Designing a minibinder for an EsaB/YukD family protein

The target is an EsaB/YukD family protein from Gemmiger.

Target sequence: MILVEVSVPALGHSYDFELEETARVELLIREMVETICQKERLQAFEEGQPFSLYSPEGRARLDPQGTLARNGVRAGQQLLLL

Starting minibinder: MTKEEIKEEAKKEVEKMSPDELKEMLEGNGDLDSAVAEFIAKSEDPEELYAQVLLQMALRLQLQ

Predicted complex (target, then binder):
């Protein structure tokens, strides 16, 4: 588990997530979107929204088939959910 | 607007702005911190990322 700050432009907010760095990025995106939708009582972020996760520090879109660890994400990093 | 219309609008807006102008707009109107705004403005494909921001802002307005 690593703690990261995830910026979500759609909501104008950032959220802190503790994420399993060995989990697949596509699963983490789905779980984060579901958690945010539940917290904010949103329907627009329903399952199936085409979000990606980006690393500003790594200057890259994370490979959704890889893990946070394989993409070089470390604790305390800022990510972008877009 | 359709996804294609949003992408076309994003292309037109990016062409009108320098990277610094886009960053400032994202910080202000998008309420993004500097590191995120700079990443988008200086990305390989700022038209695509800006289009995604516009799509998400449209979703945000539906919630208001």
């Amino acid at each position: 588990m690593i703690l990261v700050e995830v910026s979500v432009p759609a909501l104008g907010h950032s959220y802190d997530f503790e994420l399993e760095e060995t989990a697949r990025v596509e699963l983490l995106i789905r779980e984060m979107v579901e958690t945010i939708c539940q917290k904010e009582r949103l329907q627009a972020f329903e399952e199936g929204q085409p979000f990606s996760l980006y690393s500003p520090e790594g200057r890259a879109r994370l490979d959704p088939q890889g893990t946070l660890a394989r993409n070089g994400v470390r604790a305390g990093q800022q990510l972008l959910l877009l | 607007m359709t996804k294609e219309e949003i992408k076309e609008e994003a292309k037109k807006e990016v062409e009108k702005m320098s990277p610094d102008e886009l960053k400032e707009m994202l910080e202000g109107n998008g309420d993004l911190d500097s590191a995120v705004a700079e990443f988008i403005a200086k990305s390989e494909d700022p038209e695509e990322l800006y289009a995604q921001v516009l799509l998400q802002m449209a979703l945000r307005l539906q919630l208001q």

Every structure and effect described here is computed, with outcomes resting on a prediction of the interface rather than on measurement.

We begin with Q56D, and predicted binding is reduced. The binder's Gln56, on its fourth helix, lies against the target's Ala10, Phe51 and Leu82. Aspartate is shorter and charged, and probably suits these nonpolar neighbours poorly. The variant cannot be placed reliably on the target, so we keep the starting design.

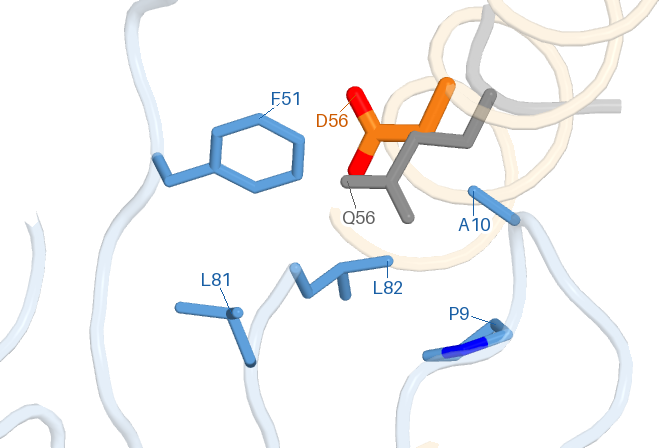
Q56D laid onto the earlier pose near the target's Pro9, Ala10, Phe51, Leu81 and Leu82, with the old side chain gray, the new one orange and target residues blue. Each close-up shows one of several predicted models, with close polar atoms joined by dashes; some don't hold up in repeat predictions, and the text doesn't count them.

The second trial, D33G + I40N + V53A, is expected to reduce affinity. In the starting design, the binder's Ile40 and Val53 cover the target's Leu80 and Leu82 respectively, while its loop residue Asp33 only grazes the target's Gln78. The variant has no dependable bound structure. Stripping hydrophobic surface from over the leucines is a plausible cause, though we cannot separate the three edits.

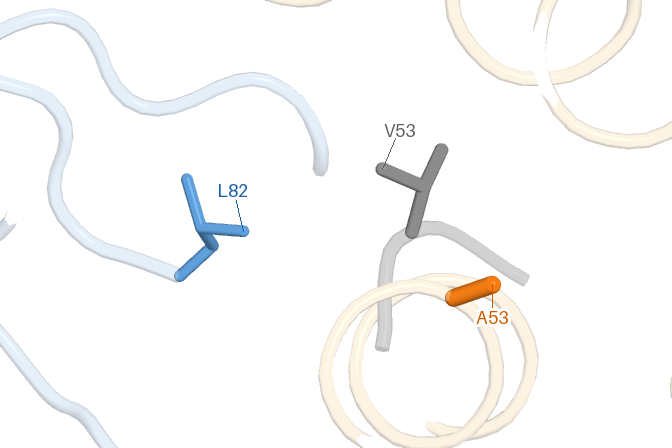
V53A beside the target's Leu82.

With L32F + L49Y + V53I, predicted binding is reduced. The binder's Leu32 sits on the target's Pro9, its Leu49 on Tyr54 and Leu82, and its Val53 on Leu82. Each replacement is larger, so crowding may be the trouble, but the variant's placement is too uncertain to tell. The starting design stays.

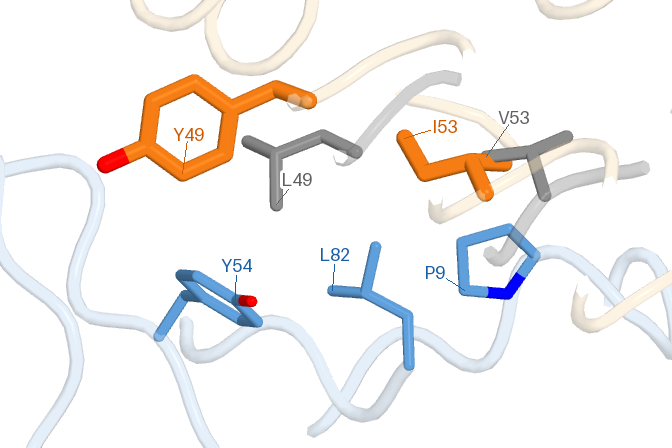
L49Y and V53I with the target's Pro9, Tyr54 and Leu82.

Next comes L55F, which is expected to enhance affinity. Leu55, on the binder's fourth helix, has no lasting contact with the target, whereas phenylalanine reaches the target's Gln49. A binder loop also engages: Asn29 hydrogen-bonds to the backbone of the target's Pro9, Asp31 forms a backbone-to-backbone hydrogen bond with Gly12, and Leu32 rests against that glycine. The ring may therefore help partly by changing how the whole binder sits. We carry L55F forward.

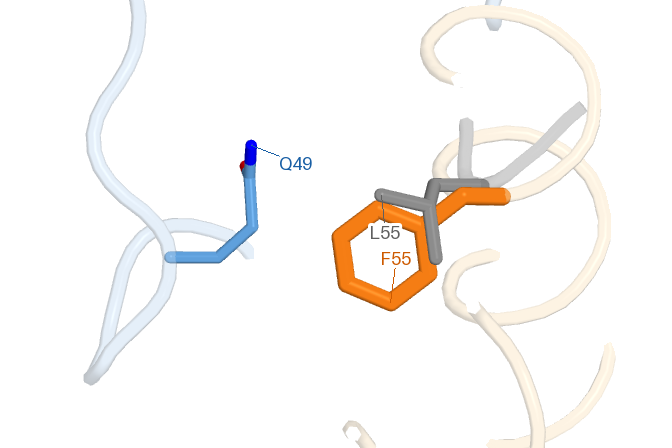
L55F next to the target's Gln49.

L26I + F39V greatly reduces predicted binding relative to the best design so far. The binder's Leu26, on the second helix, only brushes the target's Pro9. Its Phe39, on the third, spreads across the target's Tyr54, Pro56, Arg59 and Leu80, a surface that valine is probably too small to cover. That makes F39V the likelier cause, although it is not tested alone and no trustworthy complex emerges.

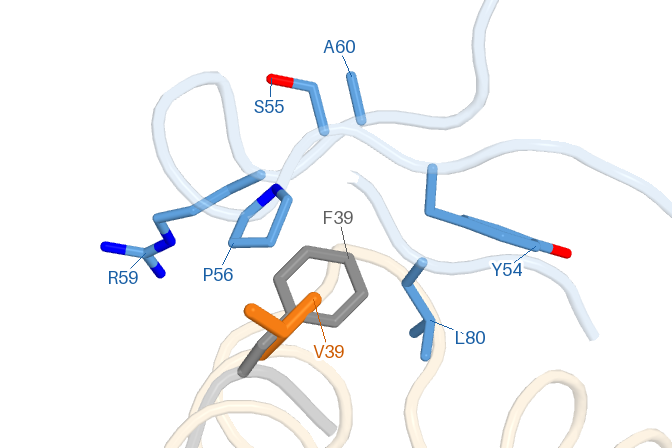
F39V among the target's Tyr54, Ser55, Pro56, Arg59, Ala60 and Leu80.

For K42E + R60S, predicted binding is improved. The binder's Lys42 has no regular partner, and glutamate in its place forms a salt bridge with the target's Arg59. On the fourth helix, Arg60 hydrogen-bonds to the backbone of the target's Ala10 and lies against Leu11, Leu42 and Phe45; serine keeps only the Leu42 and Phe45 contacts. The binder's Leu49 also leaves the target's Tyr54. The gain could come from the new charge pair, from taking a charge out of a hydrophobic patch, or from both. Both edits are carried forward.

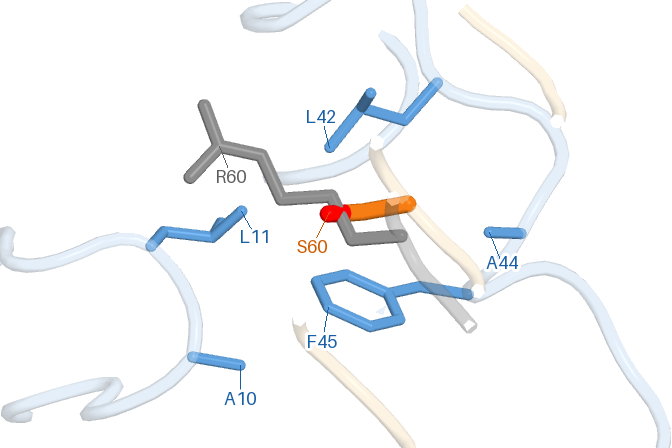
R60S with the target's Ala10, Leu11, Leu42, Ala44 and Phe45.

D45E leaves predicted binding essentially unchanged. This binder loop position makes no sustained target contact with either acid, so an extra methylene has little to act on. Elsewhere, the binder's Leu32 and Gln64 lose touch with the target's Gly12 and Leu42 respectively, at no evident cost. We keep Asp45.

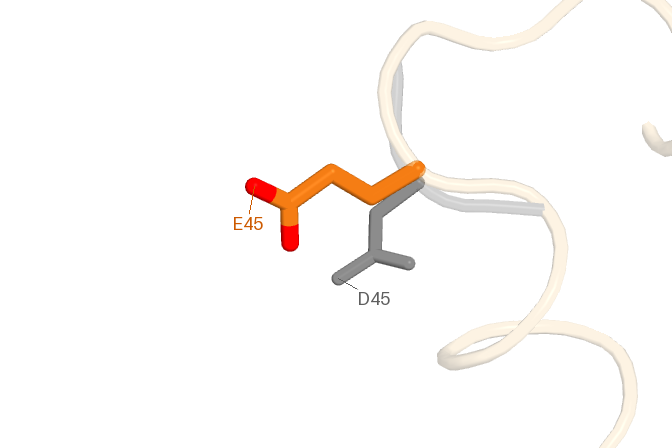
D45E, with no target residue near enough to be drawn.

The eighth trial is N29F + D31Y + Q56I, and it is expected to reduce affinity sharply. The binder's Asn29 and Asp31 make the loop's hydrogen bonds to the target backbone at Pro9 and Gly12, while its Gln56 now lies against Phe45, Phe51 and Leu82. Aromatic rings might distort the loop even where a bond uses only backbone atoms, and branched isoleucine may fit differently from flexible glutamine. With no reliable bound arrangement, these remain guesses, and we drop all three edits.

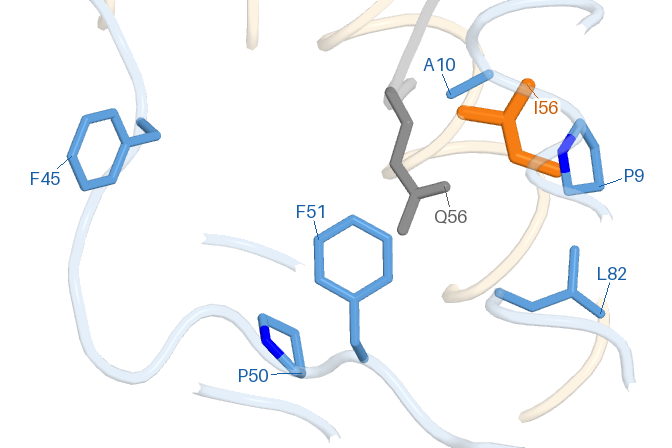
Q56I near the target's Pro9, Ala10, Phe45, Pro50, Phe51 and Leu82.

A35Y + V53S + L63F brings a large reduction in predicted binding. The binder's Val53 sits against the target's Pro9 and Leu82, where a small polar serine would offer little. Its Ala35 just skims the target's Gln78, and its Leu63 skims Gln43 and Ala44, so new rings there may find no useful fit. The variant's position on the target is unresolved and the edits are set aside. All three replacements of Val53 have accompanied a predicted loss, but always alongside other edits.

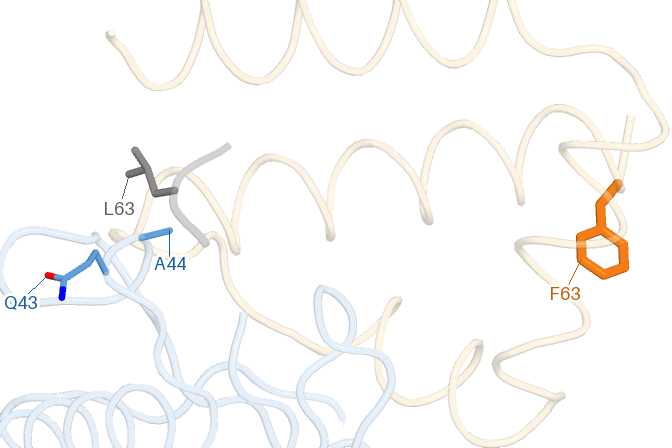
L63F laid onto the earlier pose beside the target's Gln43 and Ala44.

Now take L49I, for which predicted binding is reduced. Leu49, on the binder's fourth helix, contacts the target's Leu82. Isoleucine keeps that contact and adds Tyr54, while the binder's Leu32 slips off the target's Gly12. The contacts do not clearly explain the result. Isoleucine branches closer to the backbone and generally suits a helix less well, which may contribute. Leu49 stays.

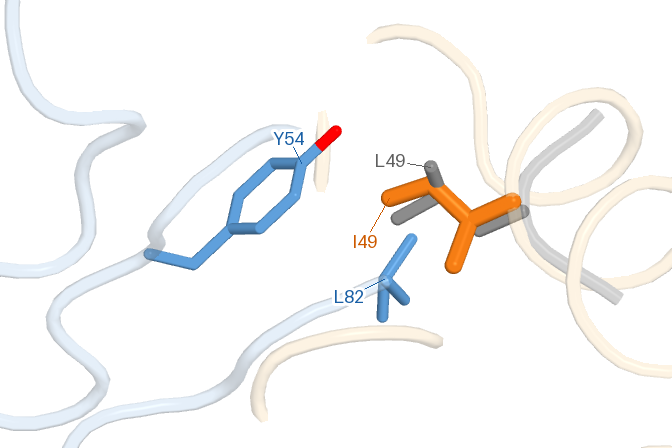
L49I with the target's Tyr54 and Leu82.

L26F + F39Q + Q64R is expected to reduce affinity substantially. The binder's Leu26 has no persistent target contact at this stage, and its terminal Gln64 touches the target's Leu42. Glutamine at binder position 39 puts a polar amide where a ring covers the target's Tyr54, Pro56, Arg59 and Leu80. No credible complex is predicted, and we discard the variant. Losing that ring is again a likely cause, but both trials that remove it also change Leu26.

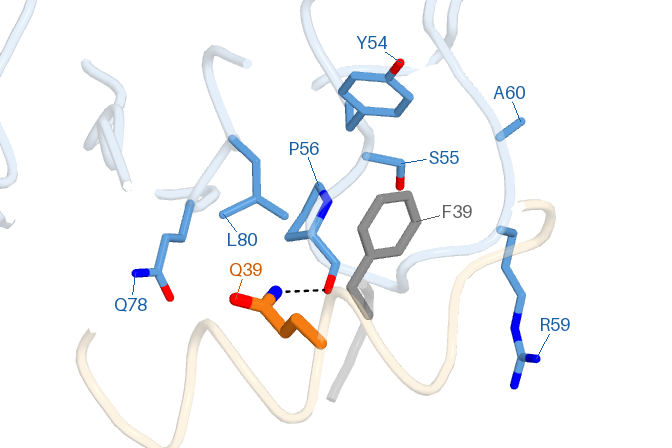
F39Q among the target's Tyr54, Ser55, Pro56, Arg59, Ala60, Gln78 and Leu80.

In the twelfth trial, D33K, predicted binding is reduced. The binder's loop residue Asp33 makes only glancing contact with the target's Gln78, and lysine forms a salt bridge with the target's Glu5. The contacts alone would suggest a gain. Perhaps aspartate supports the loop's shape, or the charge pair fails to repay the cost of ordering a long side chain. We keep Asp33.

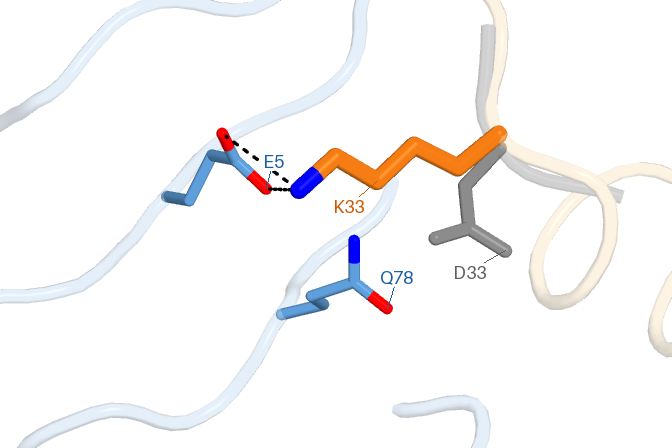
D33K with the target's Glu5 and Gln78.

F39W is expected to reduce affinity. Tryptophan at this binder position retains the contacts with the target's Tyr54, Pro56 and Leu80 but loses Arg59, and the binder's Gln52 comes away from the target's Leu82. The larger ring system seems to fit less neatly. This edit is made alone, so it gives direct support for keeping Phe39.

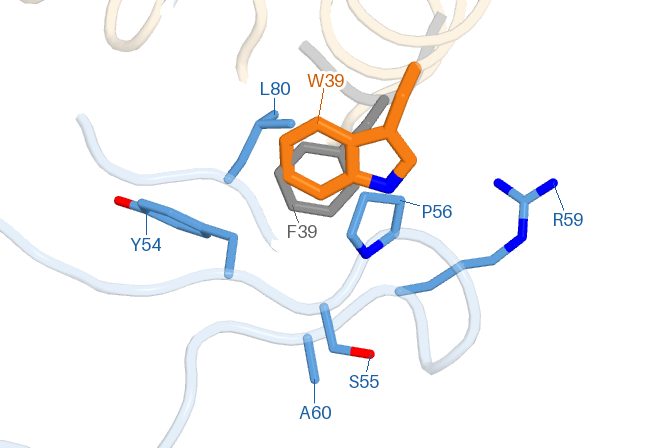
F39W against the target's Tyr54, Ser55, Pro56, Arg59, Ala60 and Leu80.

With F55A, predicted binding is reduced. The binder's Phe55 by now touches the target's Gln49 only lightly, and alanine makes no consistent contact. The binder's Gln52 gains a hydrogen bond to the backbone of the target's Leu82, but its Leu32 loses Gly12. Phenylalanine has now outperformed both leucine and alanine here, perhaps by supporting the binder's fold or orientation, and it stays.

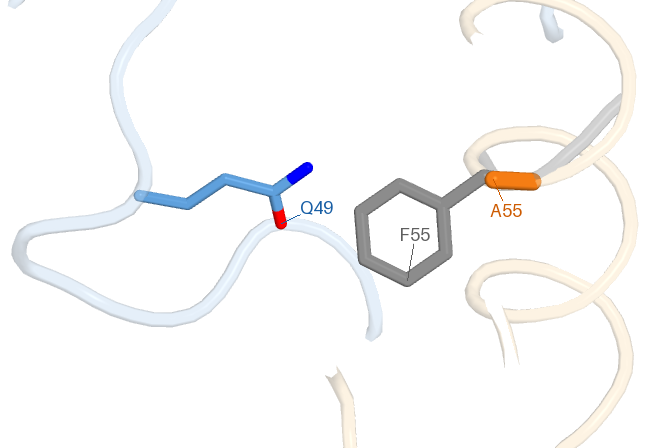
F55A next to the target's Gln49.

Then we have V36F, which is expected to reduce affinity. Val36, on the binder's third helix, rests on the target's Leu80. Phenylalanine also reaches the target's Ser7, Pro56, Gln78 and Leu79, while the binder's Leu32 parts from Gly12. A wider footprint need not be a better fit: the ring may hold the helix away from the target's strands. We keep the best design so far.

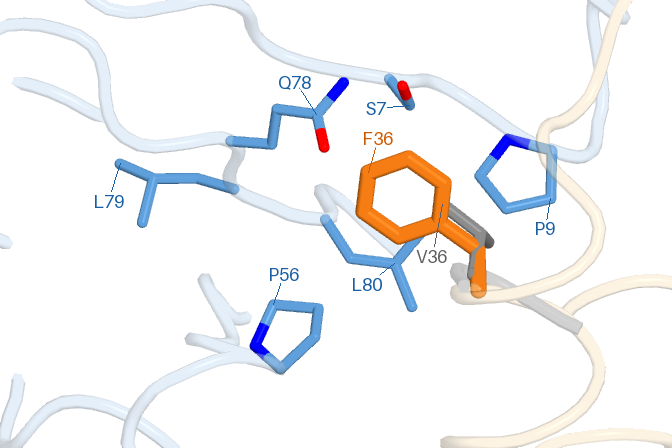
V36F among the target's Ser7, Pro9, Pro56, Gln78, Leu79 and Leu80.

For D20A + V36A + S60L, predicted binding is greatly improved. Position 20, on the binder's second helix, has no stable target contact before or after. The binder's Ala36 still touches the target's Leu80, and its smaller size may let the helix settle closer. The binder's Leu60 keeps serine's contact with the target's Phe45 and trades Leu42 for Ala10 and Leu11, plausibly filling this hydrophobic patch without arginine's charge.

The surroundings shift too. The binder's Ile40 moves from the target's Leu80 to Leu82, which the binder's Val53 leaves. Its Asp33 hydrogen-bonds to the target's Gln78 despite sitting near the like-charged Glu5, and its Glu42 loses the salt bridge to Arg59. We cannot credit any single edit, and all three are kept.

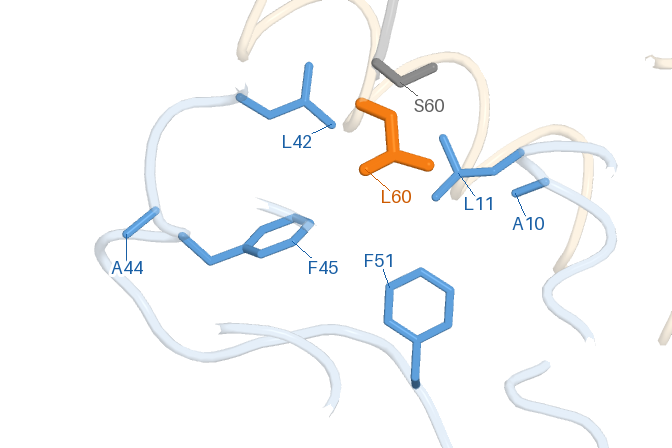
S60L with the target's Ala10, Leu11, Leu42, Ala44, Phe45 and Phe51.

That gives the best design overall, which differs from the start by D20A + V36A + K42E + L55F + R60L. Its predicted binding is greatly improved, and its interface is modelled with confidence.

Final minibinder: MTKEEIKEEAKKEVEKMSPAELKEMLEGNGDLDSAAAEFIAESEDPEELYAQVLFQMALLLQLQ

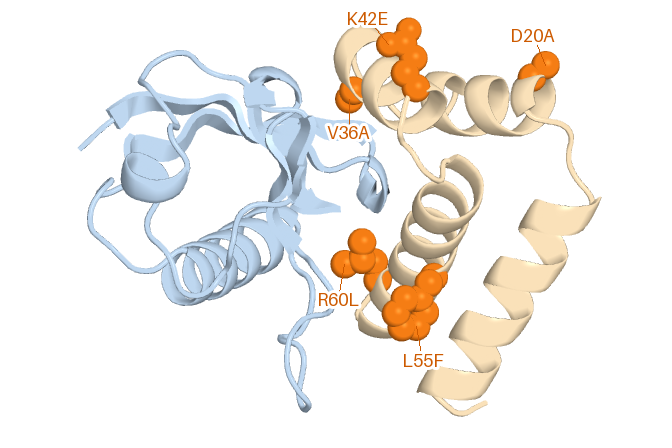
The final complex, with the target pale blue, the binder pale orange and side chains that differ from the start as orange spheres.

So what does this target want? The predictions favor closely fitted hydrophobic side chains over its Tyr54, Pro56, Leu80 and Leu82. On the binder, that means phenylalanine at 39, a small residue at 36 and leucine at 49, with Ile40 and Val53 also covering the target's Pro9. For the target's Ala10, Leu11, Leu42 and Phe45, they favor a nonpolar helix face built from the binder's Met57, Leu59, Leu60 and Leu63. Phenylalanine is preferred at binder position 55 despite little direct contact.

The favored polar contacts go mostly to the target's backbone: the binder's Asn29 to Pro9, Asp31 to Gly12, Gln52 and Gln56 to Pro50, and Leu63 to Gln43. The predictions argue against aspartate at binder position 56, lysine at 33, isoleucine at 49 and extra bulk at 36 or 39. Less certainly, they discourage small or polar replacements at 39, 40 and 53 and rings at 29 and 31. They also favor judging an edit by the fit of the whole interface, since an added contact or salt bridge can accompany weaker predicted binding.